# Designing a nanobody against a Castellaniella antitoxin-domain protein

Our target is the antitoxin Xre/MbcA/ParS toxin-binding domain-containing protein from Castellaniella.

Here is its sequence: MNEYMALESVDIIDVVRMGVPALAIDDLARGMGVPSARLITWMGWPVAAIERKIRARSALSKAAGGQVFLLIQLISQIQQMVNESGNPDGFDAAAWLGNWLTELNPALGCVSPGEYMDTAAGFSLLSDTLARMQSGAYV

And here is our starting nanobody, numbered sequentially along the chain: EVQLVESGGGLVQTGGSLRLSCTASGSMSIFPKMGWYRQVPGTQYELVAGIRFSGSSKYEDSVKGRFTISRDNAKNTLYLQMNSLKPEDTGMYYCAGRSLLNKRSSWGQGTQVTVSS

Modelled complex:
């Protein structure tokens, strides 16, 4: 695969500006190994409204599309951490994140990290938490 | 996992036309970029045409003005209209896309295009 297929931030921004298809939620949830309804709830969106957009093949709002972008950035961050620290063979960053978001996390006061995905500040907290895990002992 | 399947290849005379189709098994919404690649036996894969989710397209110099790439996101189908075909266009043509979810690439199995002189 040549350089054309490499995704840059501008490629993702183009999708957000044109309207992220609501169907992307189903695809993300599947890759993360979580129910779509749970992902929608974590993002702070009304489940029925998003499911209706999925069936209608319509786009998310720009704000909701921006949250999808933040989620993709978290997945990319995790993949980068594994690439830098060891053997990435067979590692699935989306699936790893789905599990991590579900389990209670002592570094977050023993709440599920998924509870923080409803705001940009929450995504920043999750990103910082992941970064601290890399700088500390992990394995 | 979204799978890609090409169709529309075949044998055609110089100056002829073919329309290639690539059907996705799921939503193409996860592919911000898609493209058609070709391989002539004994060579490396080369990008023939690429298209962004927005519809913005890019073409290899040798096919500009003759080939048109398009995508129908609602039908999960990517197209390549090939006009004014030349023998040097002969090769195996592949549909490809890279997932925004995990940076993994999906490729079809290819469809043969043969242009006789």
């Amino acid at each position: 695969m040549n350089e054309y297929m490499a995704l840059e931030s501008v490629d993702i921004i183009d999708v957000v500006r044109m309207g992220v298809p609501a169907l992307a939620i189903d695809d993300l949830a599947r890759g993360m190994g979580v129910p779509s309804a749970r992902l929608i709830t974590w993002m702070g969106w009304p489940v029925a409204a998003i499911e209706r957009k999925i069936r209608a093949r319509s786009a998310l709002s720009k704000a909701a599309g921006g949250q999808v972008f933040l989620l993709i950035q978290l997945i990319s961050q995790i993949q980068q951490m594994v690439n830098e620290s060891g053997n990435p063979d067979g590692f699935d960053a989306a699936a790893w994140l789905g599990n991590w978001l579900t389990e209670l996390n002592p570094a977050l006061g023993c709440v599920s990290p998924g509870e923080y995905m409803d705001t940009a500040a929450g995504f920043s907290l999750l990103s910082d938490t992941l970064a601290r895990m890399q700088s500390g002992a992990y394995v | 996992e979204v799978q890609l399947v090409e169709s529309g290849g075949g044998l055609v005379q110089t100056g002829g036309s073919l329309r290639l189709s690539c059907t996705a098994s799921g939503s193409m919404s996860i592919f911000p970029k898609m493209g058609w690649y070709r391989q002539v036996p004994g060579t490396q894969y080369e990008l023939v045409a690429g298209i962004r989710f927005s519809g913005s397209s890019k073409y290899e110099d040798s096919v500009k003005g003759r080939f048109t790439i398009s995508r129908d996101n609602a039908k999960n189908t990517l197209y390549l209209q090939m006009n004014s075909l030349k023998p040097e266009d002969t090769g195996m043509y592949y549909c490809a896309g890279r997932s925004l979810l995990n940076k993994r690439s999906s490729w079809g199995q290819g469809t043969q295009v043969t242009v006789s002189s």

Every structure and every effect on binding that follows is a computed prediction, presumably a reasonable guess, and none has been measured.

## The CDR1 and CDR3 contacts

Against the starting design, K33W+L101M is predicted to leave us with a poorer binder. The mutant has no reliable pose, so we can only ask what it gives up. The binder's Lys33, in CDR1, forms a salt bridge with the target's Asp11 and hydrogen bonds to the backbone of Tyr4 and Ala6. In CDR3, Leu101 rests against the target's Asp27 and Leu28. Tryptophan cannot supply lysine's charge, which makes it the natural suspect, but we can't separate the two swaps.

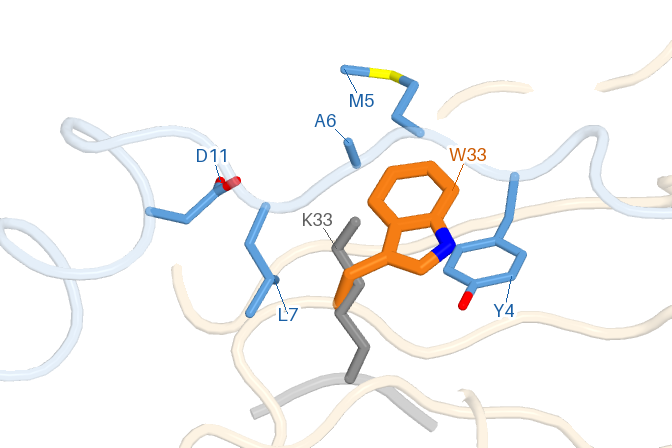
K33W near the target's Tyr4, Met5, Ala6 and Asp11, with the old side chain in gray, the new one in orange and target residues in blue. Dashes in these pictures mark polar contacts in a single prediction; a bond that most other predictions lack is treated as absent in the text.

We check L101Y in silico, and it looks like a wash. Tyrosine keeps leucine's contacts, reaches the target's Ala24 and Ile72, and hydrogen bonds to Asp27. So there is room for a ring here, but the extra contacts bring no clear gain, and we keep leucine.

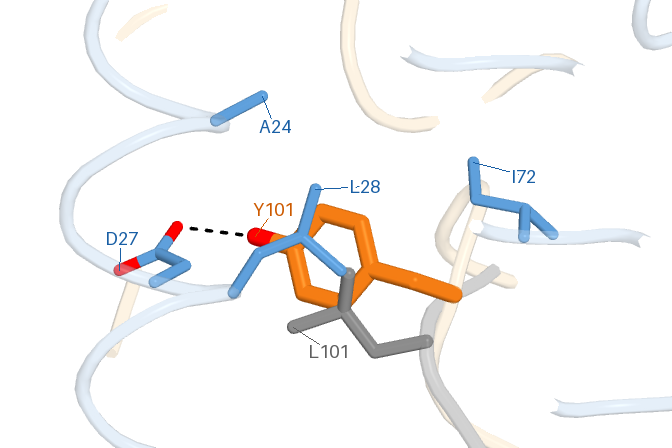
L101Y with the target's Ala24, Asp27, Leu28 and Ile72.

Here's what S29Q does in the model: it keeps affinity about the same. This CDR1 residue leans on the target's Pro21, whether it is serine or glutamine. The longer side chain finds no new partner, and serine stays.

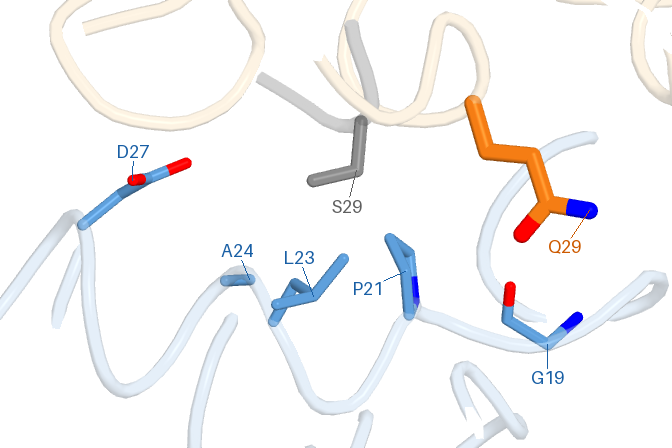
S29Q with the target's Pro21, Leu23, Ala24 and Asp27.

The M28N swap is predicted to help binding a great deal. Methionine at this CDR1 position has no stable contact with the target, whereas asparagine settles against Leu23. Other contacts shift too. The binder's Ile30 meets the target's Ala24, Pro32 meets Ile12, and Arg52 hydrogen bonds to the backbone of Val10. Meanwhile, Ser29 lets go of the target's Pro21, and Leu101 of Asp27. I would infer that a small polar residue lets the loop seat differently. This mutant becomes the best design so far.

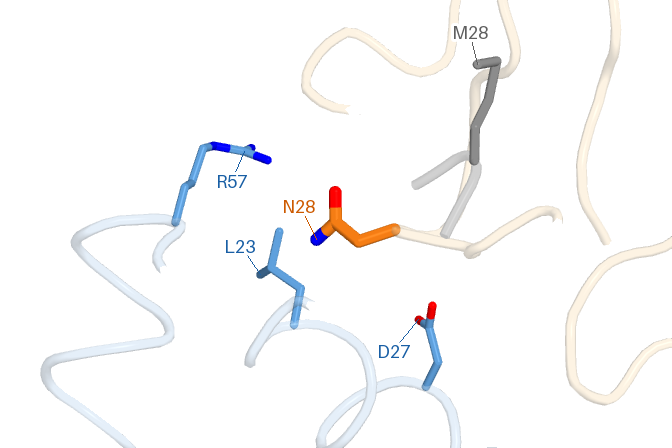
M28N with the target's Leu23, Asp27 and Arg57, the old binder overlaid on the new pose.

## CDR2 and the surface beneath it

Introducing F53A is expected to lower binding to the target. The binder's Phe53 covers a hydrophobic patch made of the target's Val15, Met18 and Pro21, and alanine reaches only Met18. Next door, Ser54 loses its hydrogen bond to the target's Asp14, and Pro32 loses Ile12, although Leu101 regains Asp27. A methyl group is probably too little to cover this patch, so we keep the ring.

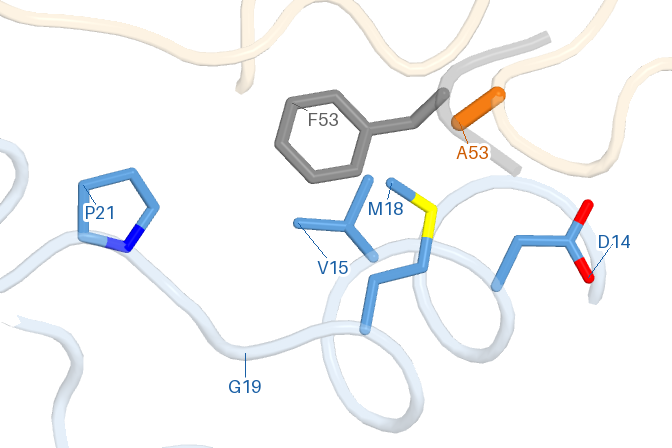
F53A with the target's Asp14, Val15, Met18 and Pro21.

Once G50I is introduced, the modelled binder is neither tighter nor weaker. Glycine only grazes the target's Tyr4, while isoleucine packs against Met5, and the binder's Tyr37 gains a hydrogen bond to the backbone of Met1. But Tyr4 loses its packing with our Lys33 and Lys58, along with its hydrogen bond to our Ile51 backbone. That looks like an even trade, and we stay with glycine.

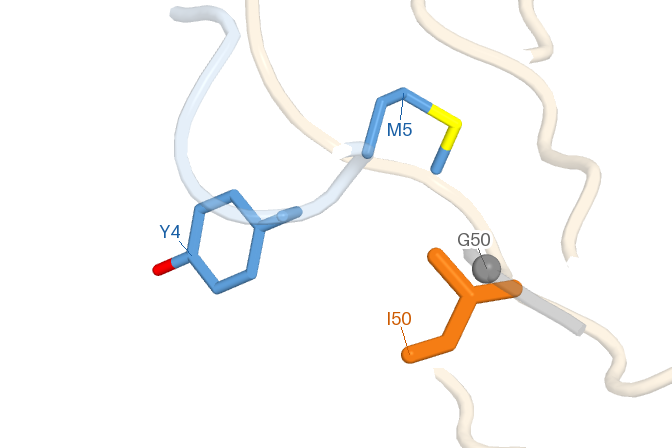
G50I with the target's Tyr4 and Met5.

Against the best design so far, F53Y is predicted to give a better binder. Tyrosine keeps the target's Val15 and Met18, and touches Asp14 in place of Pro21. A ring with a polar tip may suit a hydrophobic patch with an acidic edge, though we see no new hydrogen bond to account for the gain. We carry Tyr53 forward.

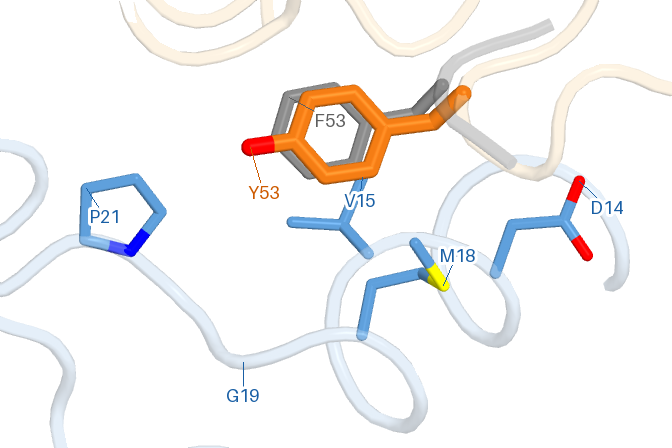
F53Y with the target's Asp14, Val15, Met18 and Pro21.

Checked in silico, Y53I looks like a major downgrade. Isoleucine still touches the target's Asp14 and Val15, but falls short of Met18, and the binder's Pro32 loses Ile12. CDR3 does gain a little, with Arg98 hydrogen bonding to the target's Met5 backbone and Leu101 reaching Ile72. Being hydrophobic is apparently not enough at position 53; the reach and flat face of a ring seem to matter. Tyrosine stays.

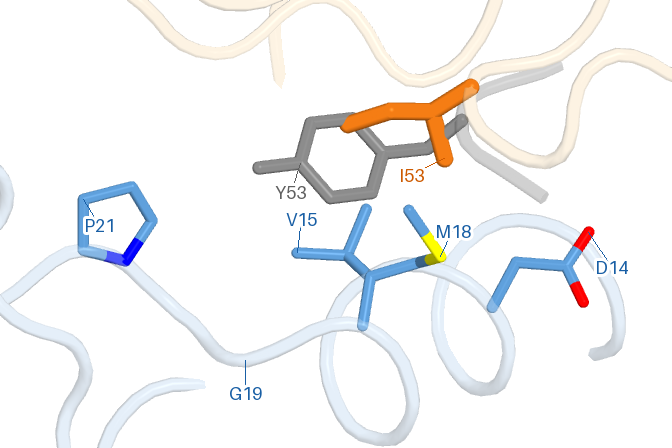
Y53I with the target's Asp14, Val15, Met18 and Pro21.

Here's what Y53K+K58L is predicted to do: it lowers affinity sharply. The model can't place this mutant with confidence. We have removed the ring from the target's Asp14, Val15 and Met18, and also replaced the CDR2 lysine that lies against Tyr4. Losing the ring fits what we saw with alanine and isoleucine, but either swap could contribute, and we keep neither.

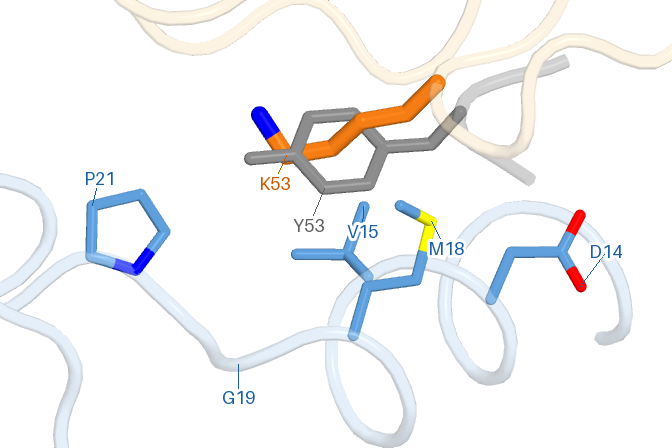
Y53K with the target's Asp14, Val15, Met18 and Pro21.

## Along CDR3

The K103F swap is computed to be roughly neutral for binding. The binder's lysine only skims the target's Gln79, Phe91 and Asp92. Phenylalanine finds a hydrophobic partner in Ile75, but over in CDR1, Pro32 loses the target's Ile12. The two changes may offset each other, and lysine remains.

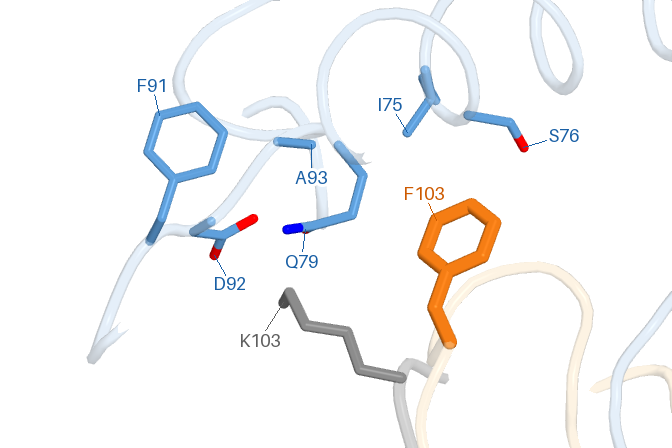
K103F with the target's Ile75, Gln79, Phe91 and Asp92.

Introducing S99G is predicted to raise binding to the target. Neither serine nor glycine does more than brush the target's Leu7, so look at the neighbors. The binder's Asn102 now packs against Leu7 and hydrogen bonds to its backbone, while Leu101 reaches the target's Ala94. Glycine allows backbone angles that other residues resist, and plausibly lets CDR3 fit more closely. This is now the best design so far.

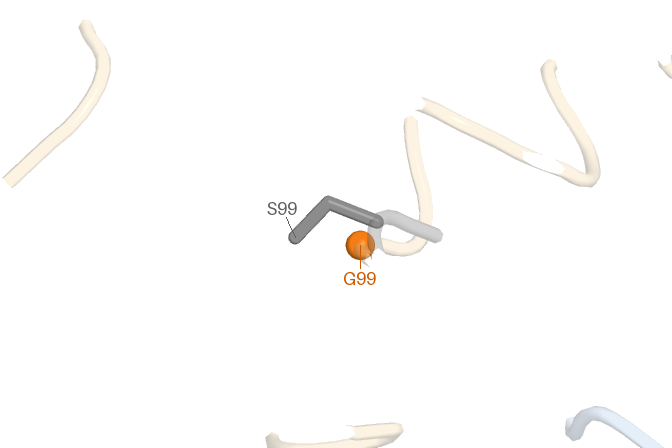
S99G, with no target residue near enough to be drawn.

## Where CDR1 and CDR2 meet the target

With M34Y in place, the binder is expected to be no tighter and no weaker. Both side chains at this CDR1 position make only glancing contact with the target's Tyr4 and Met5. Elsewhere, our Ile30 backbone gains a hydrogen bond to the target's Asp27 and Leu100 meets Ala24, while Ser54 loses its bond to Asp14. The ring itself adds little to the interface, and we keep methionine.

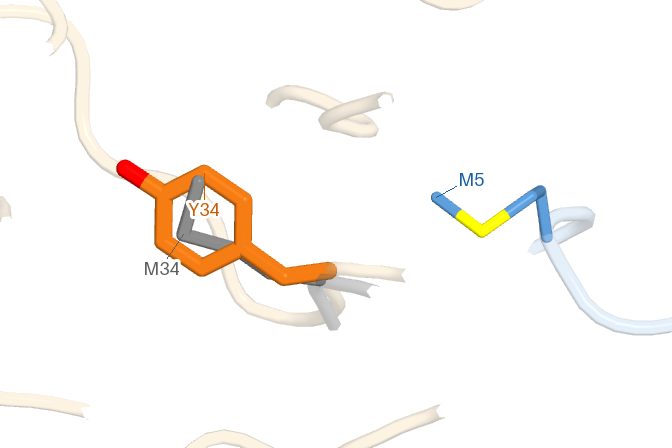
M34Y with the target's Met5.

Against the best design so far, Y53F is predicted to leave the binder essentially unchanged. Tyrosine is by now resting on the target's Val15 and Met18, and phenylalanine touches those plus Asp14 and Pro21. Our Ile30 backbone again picks up the target's Asp27, and Leu100 picks up Ala24. Notice that this reverses an earlier gain at no clear cost. The ring seems to be what counts, while any benefit from the hydroxyl may depend on the rest of the design. We keep tyrosine.

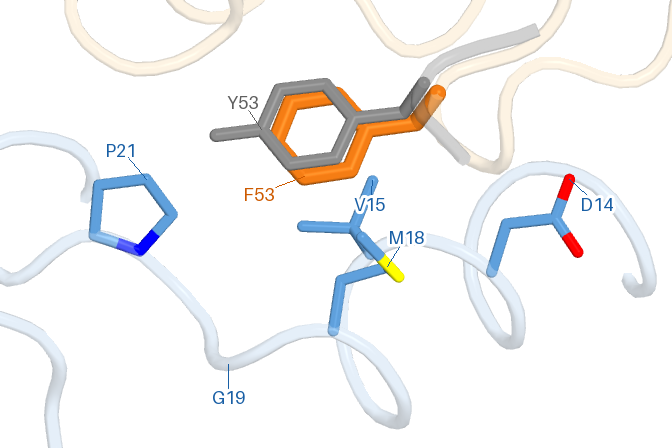
Y53F with the target's Asp14, Val15, Met18 and Pro21.

We check N28L in silico, and it looks like a steep downgrade. Asparagine sits against the target's Leu23, but leucine holds no lasting contact, just like the original methionine. The binder's Ser29 returns to the target's Pro21, Ile30 loses Pro21 and Ala24, and Pro32 loses Asp11. You might expect leucine to pair well with another leucine, yet both hydrophobic residues tried here fare much worse than asparagine. That suggests this position matters for how the loop sits, and Asn28 stays.

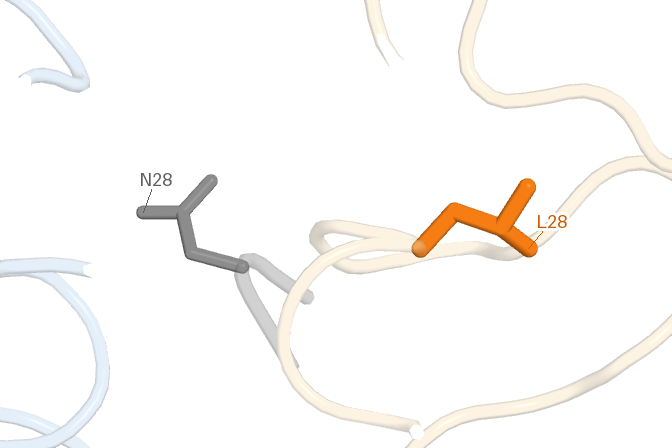
N28L with the old binder overlaid on the new pose and no target residue near enough to be drawn.

Here's what S29F+Y53G does in the prediction: it lowers affinity by a wide margin. At position 29, serine's faint contact with the target's Asp27 gives way to phenylalanine against Ala24, a residue our Ile30 now loses. At position 53, glycine abandons Val15 and hardly reaches Met18. The binder's Arg52 gives up the target's Asp14 and Val10 backbone and gains a salt bridge to Glu8, while Leu100 meets Ile12. The missing ring is a plausible cause, but Phe29 is never tested alone. We take neither swap.

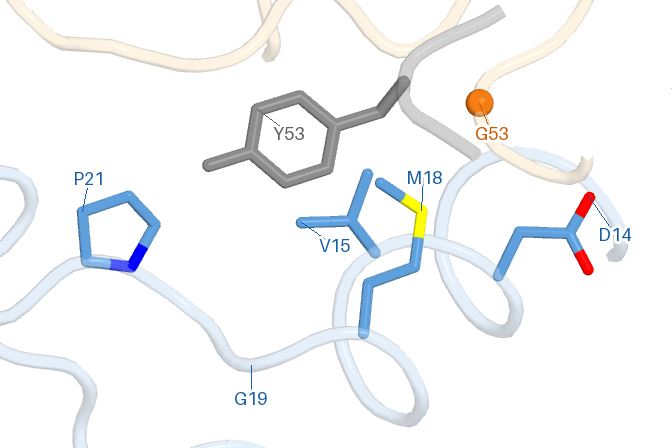
Y53G with the target's Asp14, Val15, Met18 and Pro21.

## CDR3 and the target's helices

The L101I+S105T pair is predicted to help binding. Leucine at 101 touches the target's Leu28 and Ala94, while isoleucine lies against Asp27, Leu28 and Ile72. Position 105 stays at the fringe of the target's Met5 with either residue. In CDR1, Asn28 now packs against the target's Asp27 and hydrogen bonds to it through its own backbone, and Ile30 reaches Leu23. In exchange, our Ser54 loses its bond to Asp14, and Asn102 releases Leu7. Isoleucine's branched shape may fit these helices well, but we can't divide the credit between the swaps. We keep both.

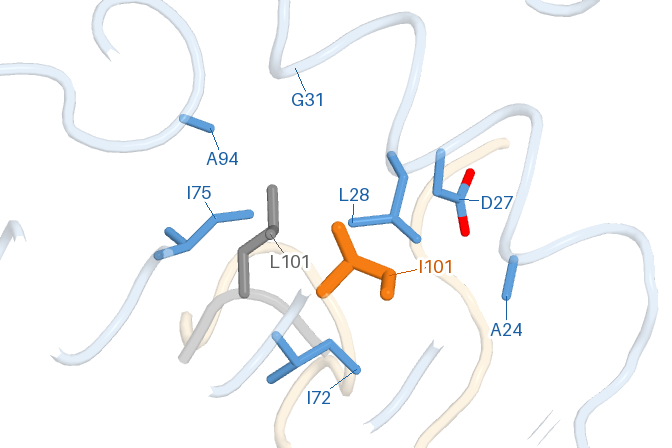
L101I with the target's Asp27, Leu28, Ile72 and Ala94.

## What this target wants

That mutant is our best design overall. It carries M28N+F53Y+S99G+L101I+S105T, its interface is modelled with confidence, and it is predicted to bind far better than the start.

Here is its sequence: EVQLVESGGGLVQTGGSLRLSCTASGSNSIFPKMGWYRQVPGTQYELVAGIRYSGSSKYEDSVKGRFTISRDNAKNTLYLQMNSLKPEDTGMYYCAGRGLINKRTSWGQGTQVTVSS

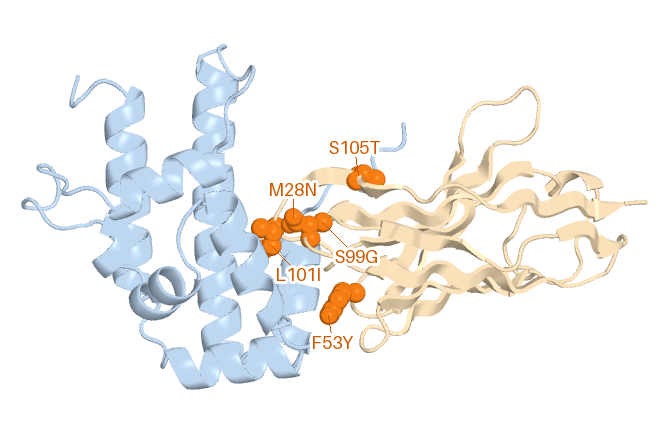
The whole final complex, with the target in pale blue, the binder in pale orange and the side chains that differ from the start as orange spheres.

So what do the predictions favor? They favor positive charge facing the target's acidic helix, with the binder's Lys33 pairing with Asp11, and Arg52 with Asp11 and Asp14. Around the target's N-terminal loop, from Tyr4 to Leu7, the design keeps hydrogen bonds from Lys33 and the Ile51 backbone, and packing from Tyr37, Leu47, Lys58 and Arg98. Most of these residues are never varied, so their case rests on the modelled contacts.

The strongest preferences are an aromatic ring at binder position 53, over the target's Val15 and Met18, and a small polar asparagine at 28, beside Leu23 and Asp27. The predictions also favor glycine at 99, probably for loop shape. Hydrophobic residues carry the rest: our Ile30 on the target's Pro21, Leu23 and Ala24, Pro32 on Leu7 and Val15, Leu100 on Ile12 and Ile72, and Ile101 on Leu28 and Ile72.

They argue against small or aliphatic residues at 53 and against methionine or leucine at 28, and they suggest caution about replacing Lys33. And the larger side chains tried singly at 29, 34, 50, 101 and 103 bring no clear predicted gain, even when they add contacts.